# Nanobody design against a Variovorax YCII-related domain-containing protein

The target is a YCII-related domain-containing protein from Variovorax.

Target sequence: MPIALDCRYRPGGARDRLPIRAVHLDYMIANQARVLHGGPSLVDGELVGMYLLLATDDPAQADDFLAGEPYARAGLFAEVRRTLFTGYLPEPREGFLQELRREASRAVAAPD

Starting nanobody, numbered sequentially along the chain: ELQLVESGGGLVQAGGSLTVSCAASGFTPSIRIMGWSRQAPGKERELVAAIFRNGVIFYADTVKGRFTISRDNAKNTLYLQMNSLKPEDTAMYYCAAFMSRSDSDDEDDRLYWGQGTQVTVSG

A model of the two together, with the target as the first chain:
């Protein structure tokens, strides 16, 4: 299960990333193998943060990634939420959701 | 208009120390970040150190522990104290300021550069 990092900029943080964006991109290039998906987060077309799906379920490795990450080092984020993510879509194997659907139906029919 | 003038560059032996300074003149109330970048011949300009308005200081990994950035707000002057200098620190050092030119919107943000001061480290 990957760890998701939802990083939200403090007021002014999106603007303040610009002078260090090259350093941030160098870090992401050097650490690509640690990231399954990543990119900017937008609300109504405005940049509000950075979202990463890390190739680890180890909180220590997520902390290590953030400790080296230039936007985090510069204090640009007001909040970083960490969650475990389990990918149901796309399905990890054929029939995965149908199997879960059947489990859900059996749970309703069975006594607790 | 904001103007930045660097000084203090020169020739220094490896292992030595040097302080460069950057005098800011003109209107400065919306400076969000001040910093130093450097460019060696044939290489891309790289960020060396920066001070953010909120007081956070950023150093490139190549200079961390050897260089110290500081600002004297009374003199509108930015400093870079460089210790334990190496031949690979040889470069033109540029002062930079990132500032808003308008109260209303970040579309007016600009990055201002000085003309640079040369630092040469001989081995």
């Amino acid at each position: 299960m990957p760890i998701a990092l939802d990083c939200r900029y403090r007021p002014g943080g999106a603007r303040d990333r610009l002078p260090i964006r090259a350093v941030h991109l160098d870090y992401m290039i050097a650490n690509q193998a640690r990231v399954l998906h990543g990119g900017p987060s937008l609300v109504d077309g405005e940049l509000v943060g950075m979202y990463l799906l890390l190739a680890t379920d180890d909180p220590a490795q997520a902390d290590d990634f953030l400790a080296g990450e230039p936007y985090a080092r510069a204090g640009l984020f007001a909040e970083v939420r960490r969650t475990l993510f389990t990918g149901y879509l796309p399905e990890p194997r054929e029939g995965f959701l149908q199997e879960l659907r059947r489990e859900a139906s059996r749970a309703v029919a069975a006594p607790d | 208009e904001l103007q930045l003038v660097e000084s203090g560059g020169g020739l220094v032996q490896a292992g030595g120390s040097l302080t460069v300074s950057c005098a800011a003149s003109g209107f400065t109330p919306s400076i969000r970040i001040m910093g130093w970048s450097r460019q060696a011949p044939g290489k891309e300009r790289e960020l060396v150190a920066a001070i953010f308005r909120n007081g956070v200081i950023f150093y490139a990994d190549t200079v961390k522990g050897r260089f110290t950035i500081s600002r004297d707000n009374a003199k509108n002057t930015l400093y870079l104290q460089m210790n334990s200098l190496k031949p690979e620190d040889t470069a033109m050092y540029y002062c930079a300021a990132f500032m808003s030119r308008s109260d209303s919107d970040d579309e007016d943000d600009r990055l201002y550069w000085g003309q640079g001061t040369q630092v040469t480290v001989s081995g």

All structures and binding outcomes here are computed predictions, and none has been checked by experiment.

1. The first candidate changes the binder's Phe52 to Ser, Phe58 to Leu and Ser100 to Met, and predicted affinity is lower. In the starting design, Phe52 in CDR2 rests against target Asp16, Ile20 and Ala74, while Phe58 covers target Val23, Pro70 and Arg73. Ser100 in CDR3 only grazes target Arg15. The candidate cannot be placed reliably, but removing both rings probably strips away useful hydrophobic packing. The starting design remains the parent sequence, on which the next substitutions are made.

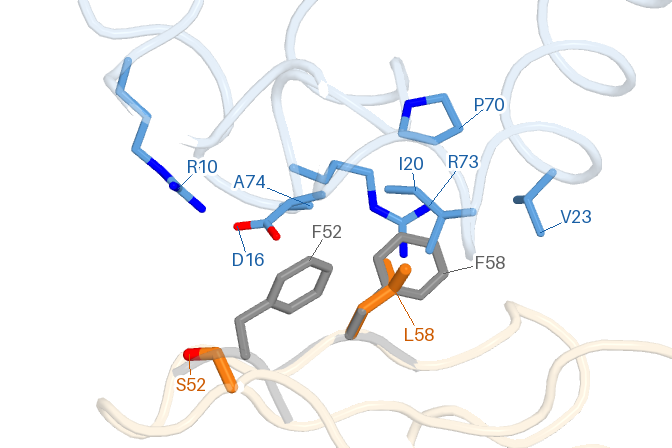
Phe58 to Leu and Phe52 to Ser, overlaid on the parent's pose near target Ile20, Val23 and Ala74, with old side chains gray, new ones orange and target residues blue. These views use one predicted model apiece and draw its polar contacts as dashes; only those that persist from model to model count as bonds in the text.

2. Ile57 to Thr and Arg110 to Ser leave predicted affinity about the same. Thr57 in CDR2 gains a backbone hydrogen bond to target Arg73, while position 110 in CDR3 has no stable contact before or after. The binder's Val56 and Phe58 pack more widely, but framework Leu47 leaves target Ile20 and Val23, so gains and losses may cancel. Neither substitution is kept.

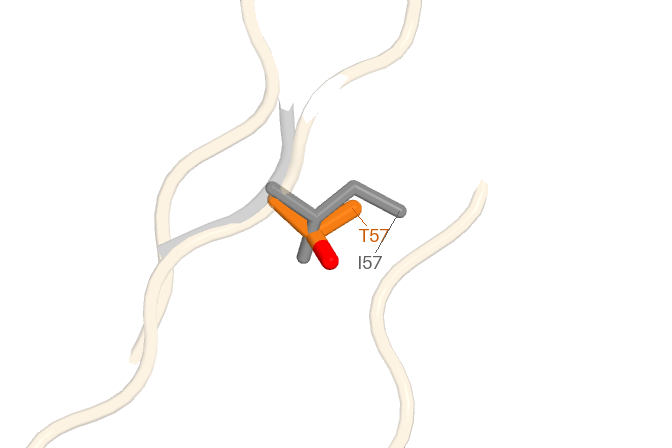
Ile57 to Thr, with the old binder overlaid on the new pose and no target residue near enough to draw.

3. With Arg32 to Asn, Phe52 to Tyr and Asn54 to Tyr, predicted affinity decreases. Arg32 in CDR1 forms a salt bridge with target Asp16 and a hydrogen bond to the backbone of target Gly12, despite lying near the target's positive Arg10 and Arg15. Asn54 is marginal to the interface. The new contacts are uncertain, but neutral Asn cannot keep the salt bridge, and the tyrosines may crowd CDR2. The parent sequence stays.

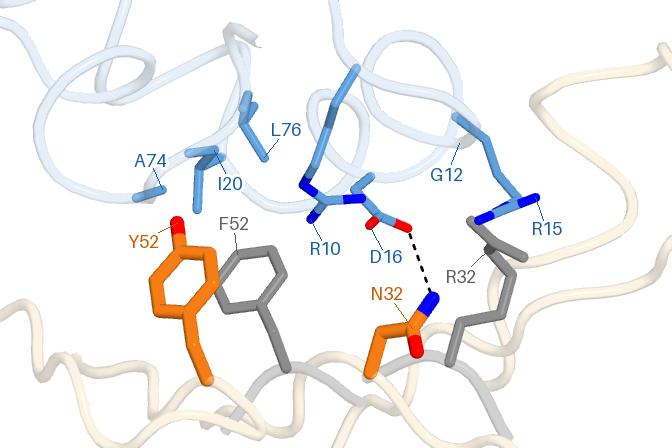
Arg32 to Asn and Phe52 to Tyr, near target Arg10, Gly12, Arg15, Asp16 and Ile20.

4. Val56 to Leu, Tyr59 to Gly and Asp106 to Leu give a predicted loss. In the parent sequence, Val56 touches target Ala74, Tyr59 makes a backbone hydrogen bond to target Arg73, and Asp106 lies against target Arg15. No dependable binding geometry emerges. Glycine may loosen the CDR2 strand, and Leu106 removes a negative charge beside an arginine, but the effects cannot be separated. All are dropped.

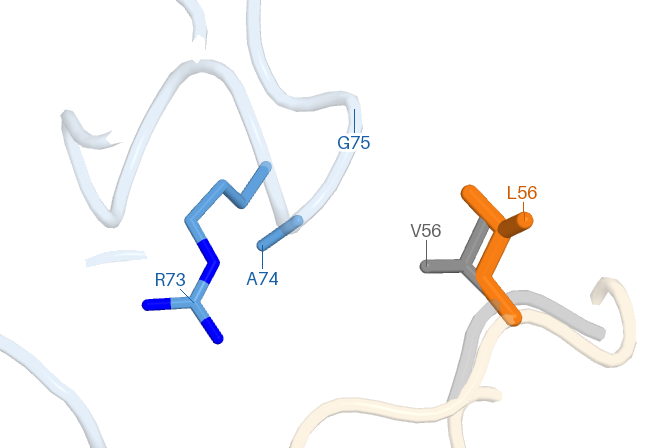
Val56 to Leu, overlaid on the parent's pose beside target Arg73, Ala74 and Gly75.

5. Combining Ile57 to Thr, Met99 to Asp and Leu111 to Tyr brings a predicted gain. None of the old side chains holds a steady contact. Thr57 again makes a backbone hydrogen bond to target Arg73, and Tyr111 in CDR3 reaches target Pro19, whose ring is a good partner for an aromatic face. Asp99 makes no lasting contact. Elsewhere, binder Asn54 bonds to the backbone of target Ala74, and Val56 and Phe58 gain packing as Leu47 loses it. Since Thr57 brought no net gain in candidate 2, the CDR3 substitutions may matter, though neither is tested alone. This candidate becomes the parent sequence.

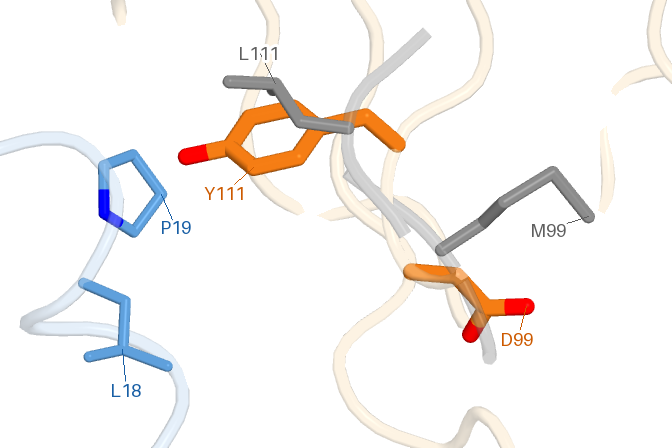
Leu111 to Tyr and Met99 to Asp, with target Leu18 and Pro19.

6. Phe52 to Gly, on its own, makes predicted affinity far lower. The ring sits against target Ile20 and Ala74, and without it the binder has no well-defined placement. Glycine offers no side chain to cover this nonpolar patch and also makes the backbone more flexible, either of which could explain the loss. Phe52 is retained.

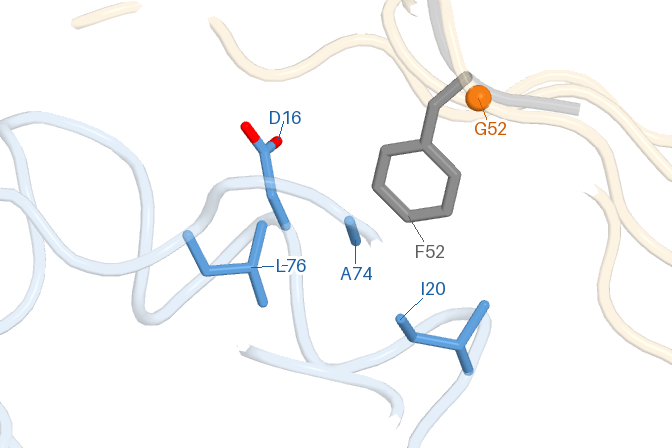
Phe52 to Gly, with target Asp16, Ile20, Ala74 and Leu76.

7. Ile33 to Leu, Tyr59 to His and Tyr111 to Ser produce a large predicted loss. Ile33 in CDR1 fits against target Asp16 and Pro19, Tyr111 meets the same proline, and Tyr59 now only brushes target Val23. The modelled complex is too uncertain to show new contacts, but reshaping one partner of the proline while shrinking another plausibly spoils the fit. The candidate is set aside.

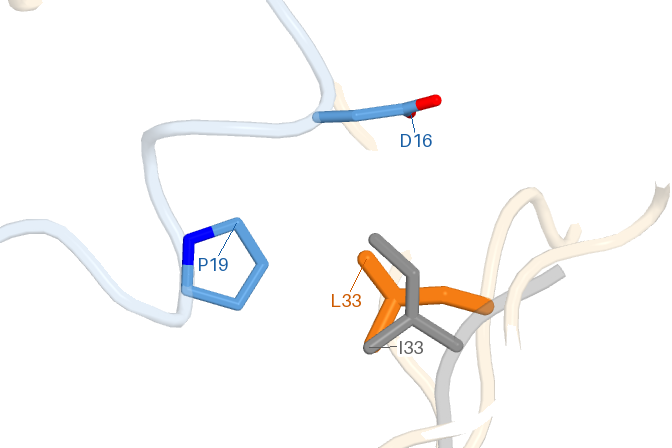
Ile33 to Leu, beside target Asp16 and Pro19.

8. After Phe98 to Met and Glu107 to Phe, both in CDR3, predicted affinity decreases sharply. Phe98 spans target Arg15, Leu18 and Pro19, whereas Glu107 scarcely reaches that leucine. The candidate finds no convincing position on the target. Flexible methionine may be a poor replacement for a broad, rigid ring, although the new bulk at 107 could also contribute. The parent sequence is unchanged.

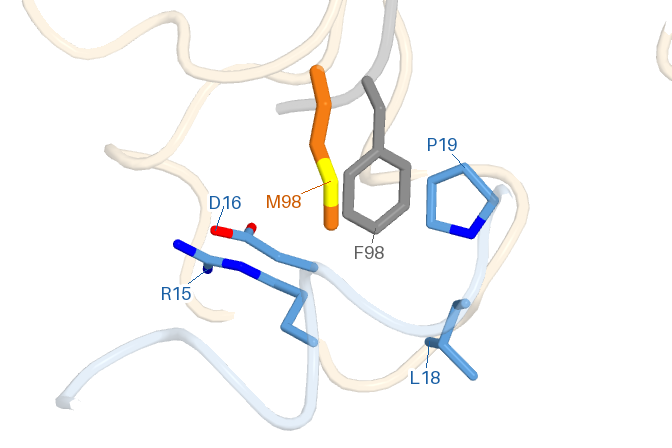
Phe98 to Met, with target Arg15, Asp16, Leu18 and Pro19.

9. Changing Phe58 to Met has little effect on predicted affinity. Methionine keeps the ring's contacts with target Ile20, Pro70, Arg73 and Ala74 and gives up only target Val23. This suggests that the position needs a sizeable hydrophobic side chain, which need not be aromatic. The parent sequence keeps Phe58.

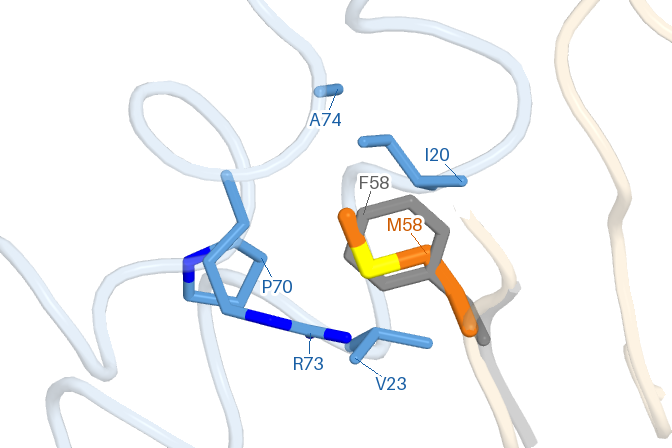
Phe58 to Met, among target Ile20, Val23, Pro70, Arg73 and Ala74.

10. For Pro29 to Ser, Ile33 to Thr and Phe98 to Tyr, predicted affinity is lower. Position 29 has no stable contact either way. Thr33 and Tyr98 both still meet target Pro19, but the first loses target Asp16 and the second loses target Arg15 and Leu18. The hydrogen bonds from binder Asn54 and Thr57 also disappear, while Leu47 and Phe52 gain packing. Greater polarity around the proline may shift how the binder sits. None of the substitutions is carried forward.

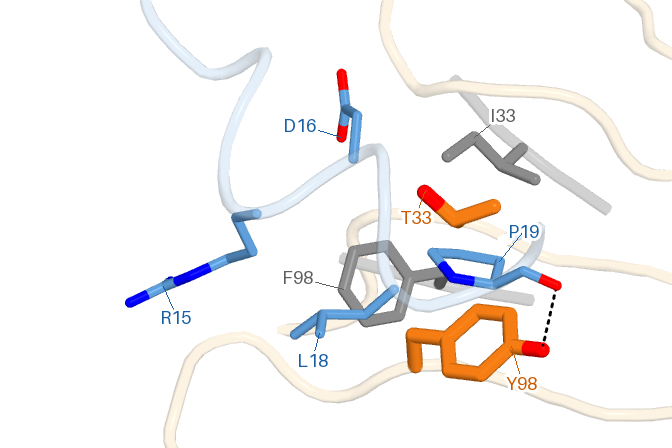
Phe98 to Tyr and Ile33 to Thr, with target Arg15, Asp16, Leu18 and Pro19.

11. With Asn54 to Ser as the only substitution, predicted affinity increases. Asn54 in CDR2 hydrogen-bonds to the backbone of target Ala74, whereas the shorter serine has no persistent contact. The contacts do not explain the gain, but they suggest that this hydrogen bond is dispensable. Ser54 joins the parent sequence.

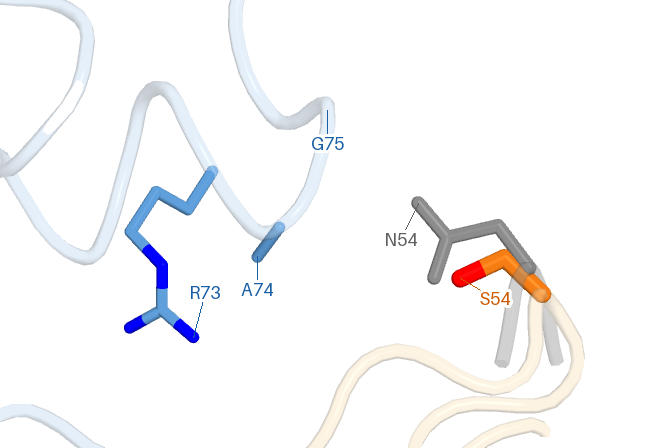
Asn54 to Ser, near target Arg73, Ala74 and Gly75.

12. Ile33 to Leu, Ser100 to Arg and Arg101 to Lys lead to a predicted loss. Leu33 keeps target Pro19 but loses target Asp16. Ser100 hydrogen-bonds to that aspartate in the parent sequence, while Arg100 instead lies against target Arg15, and Lys101 makes no steady contact. Binder Arg32 also ends up near that arginine, and Phe98 slips off target Arg15 and Leu18. A poorer hold on the aspartate and repulsion between positive charges are both plausible causes. The candidate is discarded.

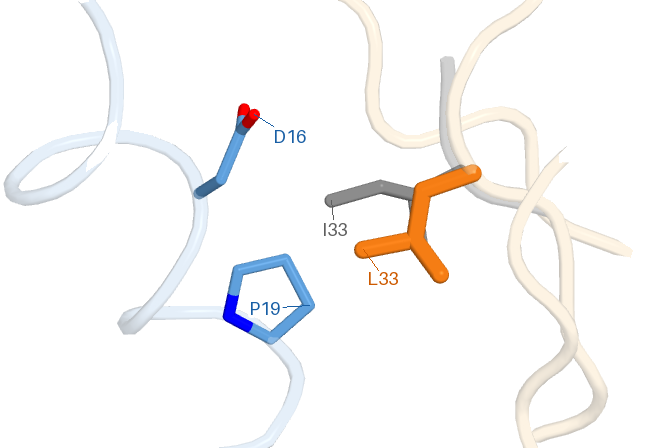
Ile33 to Leu, with target Asp16 and Pro19.

13. When Pro29 to Ser is paired with Arg110 to Ser, predicted affinity is higher. Position 29 stays off the interface. In this parent sequence, Arg110 touches target Leu18 but holds its charge close to target Arg15. Ser110 replaces that likely repulsion with a hydrogen bond to the arginine, and binder Glu107 takes over the packing against the leucine. Arg110 had no such contacts when replaced in candidate 2, which may explain the different outcome, although an effect of Ser29 on CDR1 cannot be excluded. Both substitutions are kept.

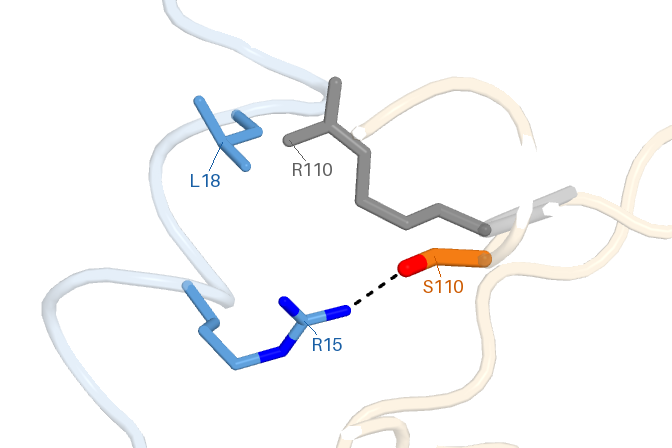
Arg110 to Ser, beside target Arg15 and Leu18.

14. Ile33 to Thr alone causes a large predicted loss. As in candidate 10, threonine stays on target Pro19 but no longer reaches target Asp16. A new backbone hydrogen bond from binder Ser100 to target Arg15 does not compensate. Threonine branches like isoleucine but is shorter and polar, so the site appears to need isoleucine's full nonpolar shape. Ile33 stays.

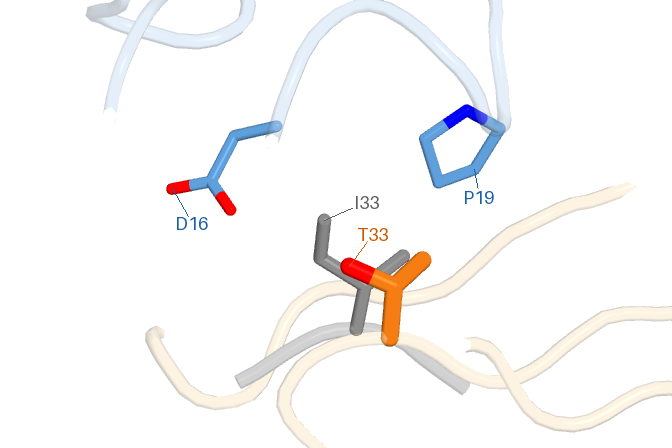
Ile33 to Thr, with target Asp16 and Pro19.

15. Met34 to Thr leaves predicted affinity essentially level. Although it follows Ile33 in CDR1, this position has no stable target contact with either side chain, which probably explains the tolerance. The parent sequence retains Met34.

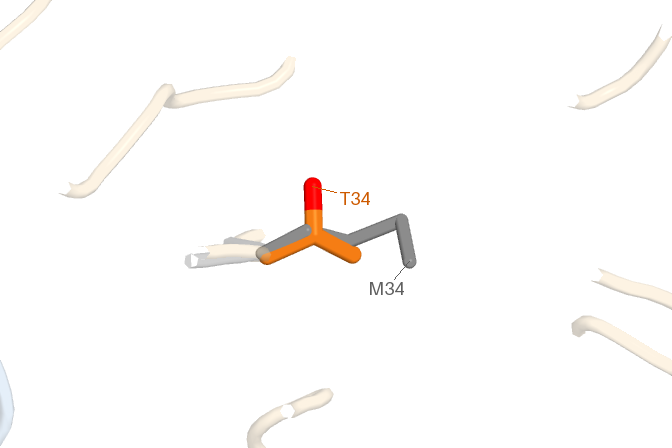
Met34 to Thr, with no target residue close enough to show.

16. With Ile33 to Val, Asp99 to Arg and Tyr111 to Leu, predicted affinity is much lower. In the parent sequence, Ile33 contacts target Asp16 and Pro19, Asp99 grazes target Arg15, and Tyr111 now only skims target Leu18 and Pro19. The new arrangement cannot be modelled with confidence. Valine may underfill the space at 33, and Arg99 may repel the target arginine, but no single cause is isolated. None is adopted.

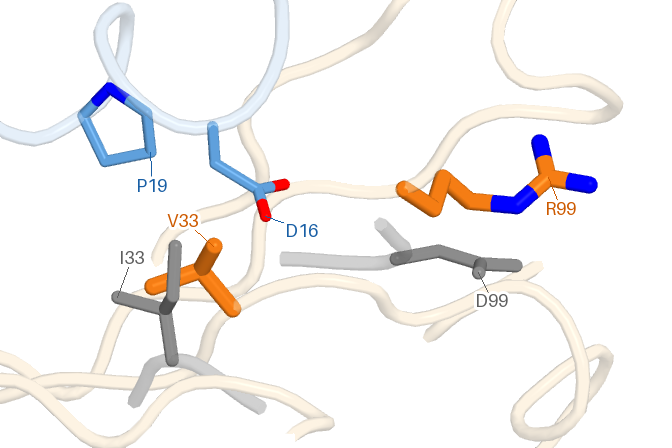
Ile33 to Val and Asp99 to Arg, with target Asp16 and Pro19.

17. Phe98 to Thr, Ser102 to Trp and Tyr111 to Val result in a steep predicted loss. Phe98 covers target Arg15, Leu18 and Pro19, Tyr111 lightly touches the same patch, and Ser102 makes a backbone hydrogen bond to the arginine. The candidate's placement is unresolved. Smaller side chains at 98 and 111 probably leave the patch uncovered, while tryptophan may distort CDR3. The parent sequence stands.

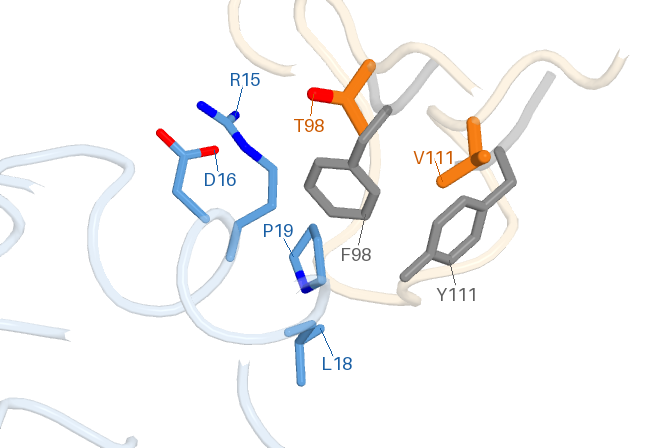
Phe98 to Thr and Tyr111 to Val, with target Arg15, Asp16, Leu18 and Pro19.

The best design overall is candidate 13, which carries Pro29 to Ser, Asn54 to Ser, Ile57 to Thr, Met99 to Asp, Arg110 to Ser and Leu111 to Tyr. Its predicted affinity is far higher than that of the starting design, and its interface is modelled with moderate confidence.

Final sequence: ELQLVESGGGLVQAGGSLTVSCAASGFTSSIRIMGWSRQAPGKERELVAAIFRSGVTFYADTVKGRFTISRDNAKNTLYLQMNSLKPEDTAMYYCAAFDSRSDSDDEDDSYYWGQGTQVTVSG

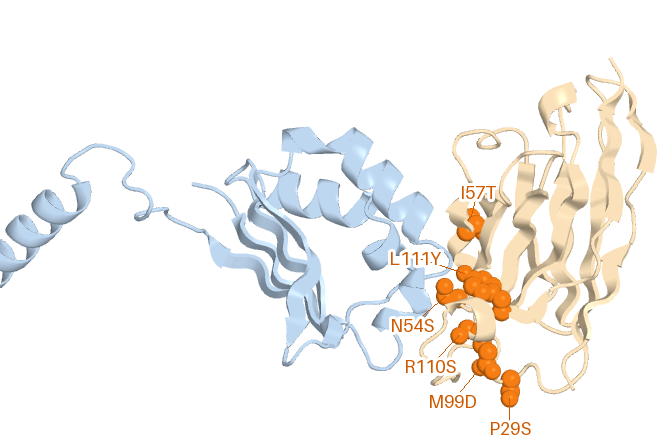
The final complex, with the target pale blue, the binder pale orange and side chains that differ from the start as orange spheres.

Against this target, the predictions favor a hydrophobic center. Binder Ile33 and Phe98 meet at target Pro19, while Phe52 and Phe58 cover target Ile20 and Ala74. Single substitutions support isoleucine at 33 and a substantial side chain such as phenylalanine at 52, and show that methionine serves about equally well at 58. Phenylalanine also looks preferable at 98, though it is only ever replaced alongside other residues.

Around that center, the predictions favor polar partners. Binder Arg32 and Ser100 engage target Asp16, and Thr57 makes a backbone hydrogen bond to target Arg73. Target Arg15 is met by small, neutral CDR3 residues, with a hydrogen bond from Ser110 and backbone hydrogen bonds from Ser102 and Ser104. Serine is also preferred to asparagine at 54, for reasons the contacts do not reveal. The models argue against shrinking the central side chains or making them polar and, less directly, against placing positive CDR3 residues near target Arg15.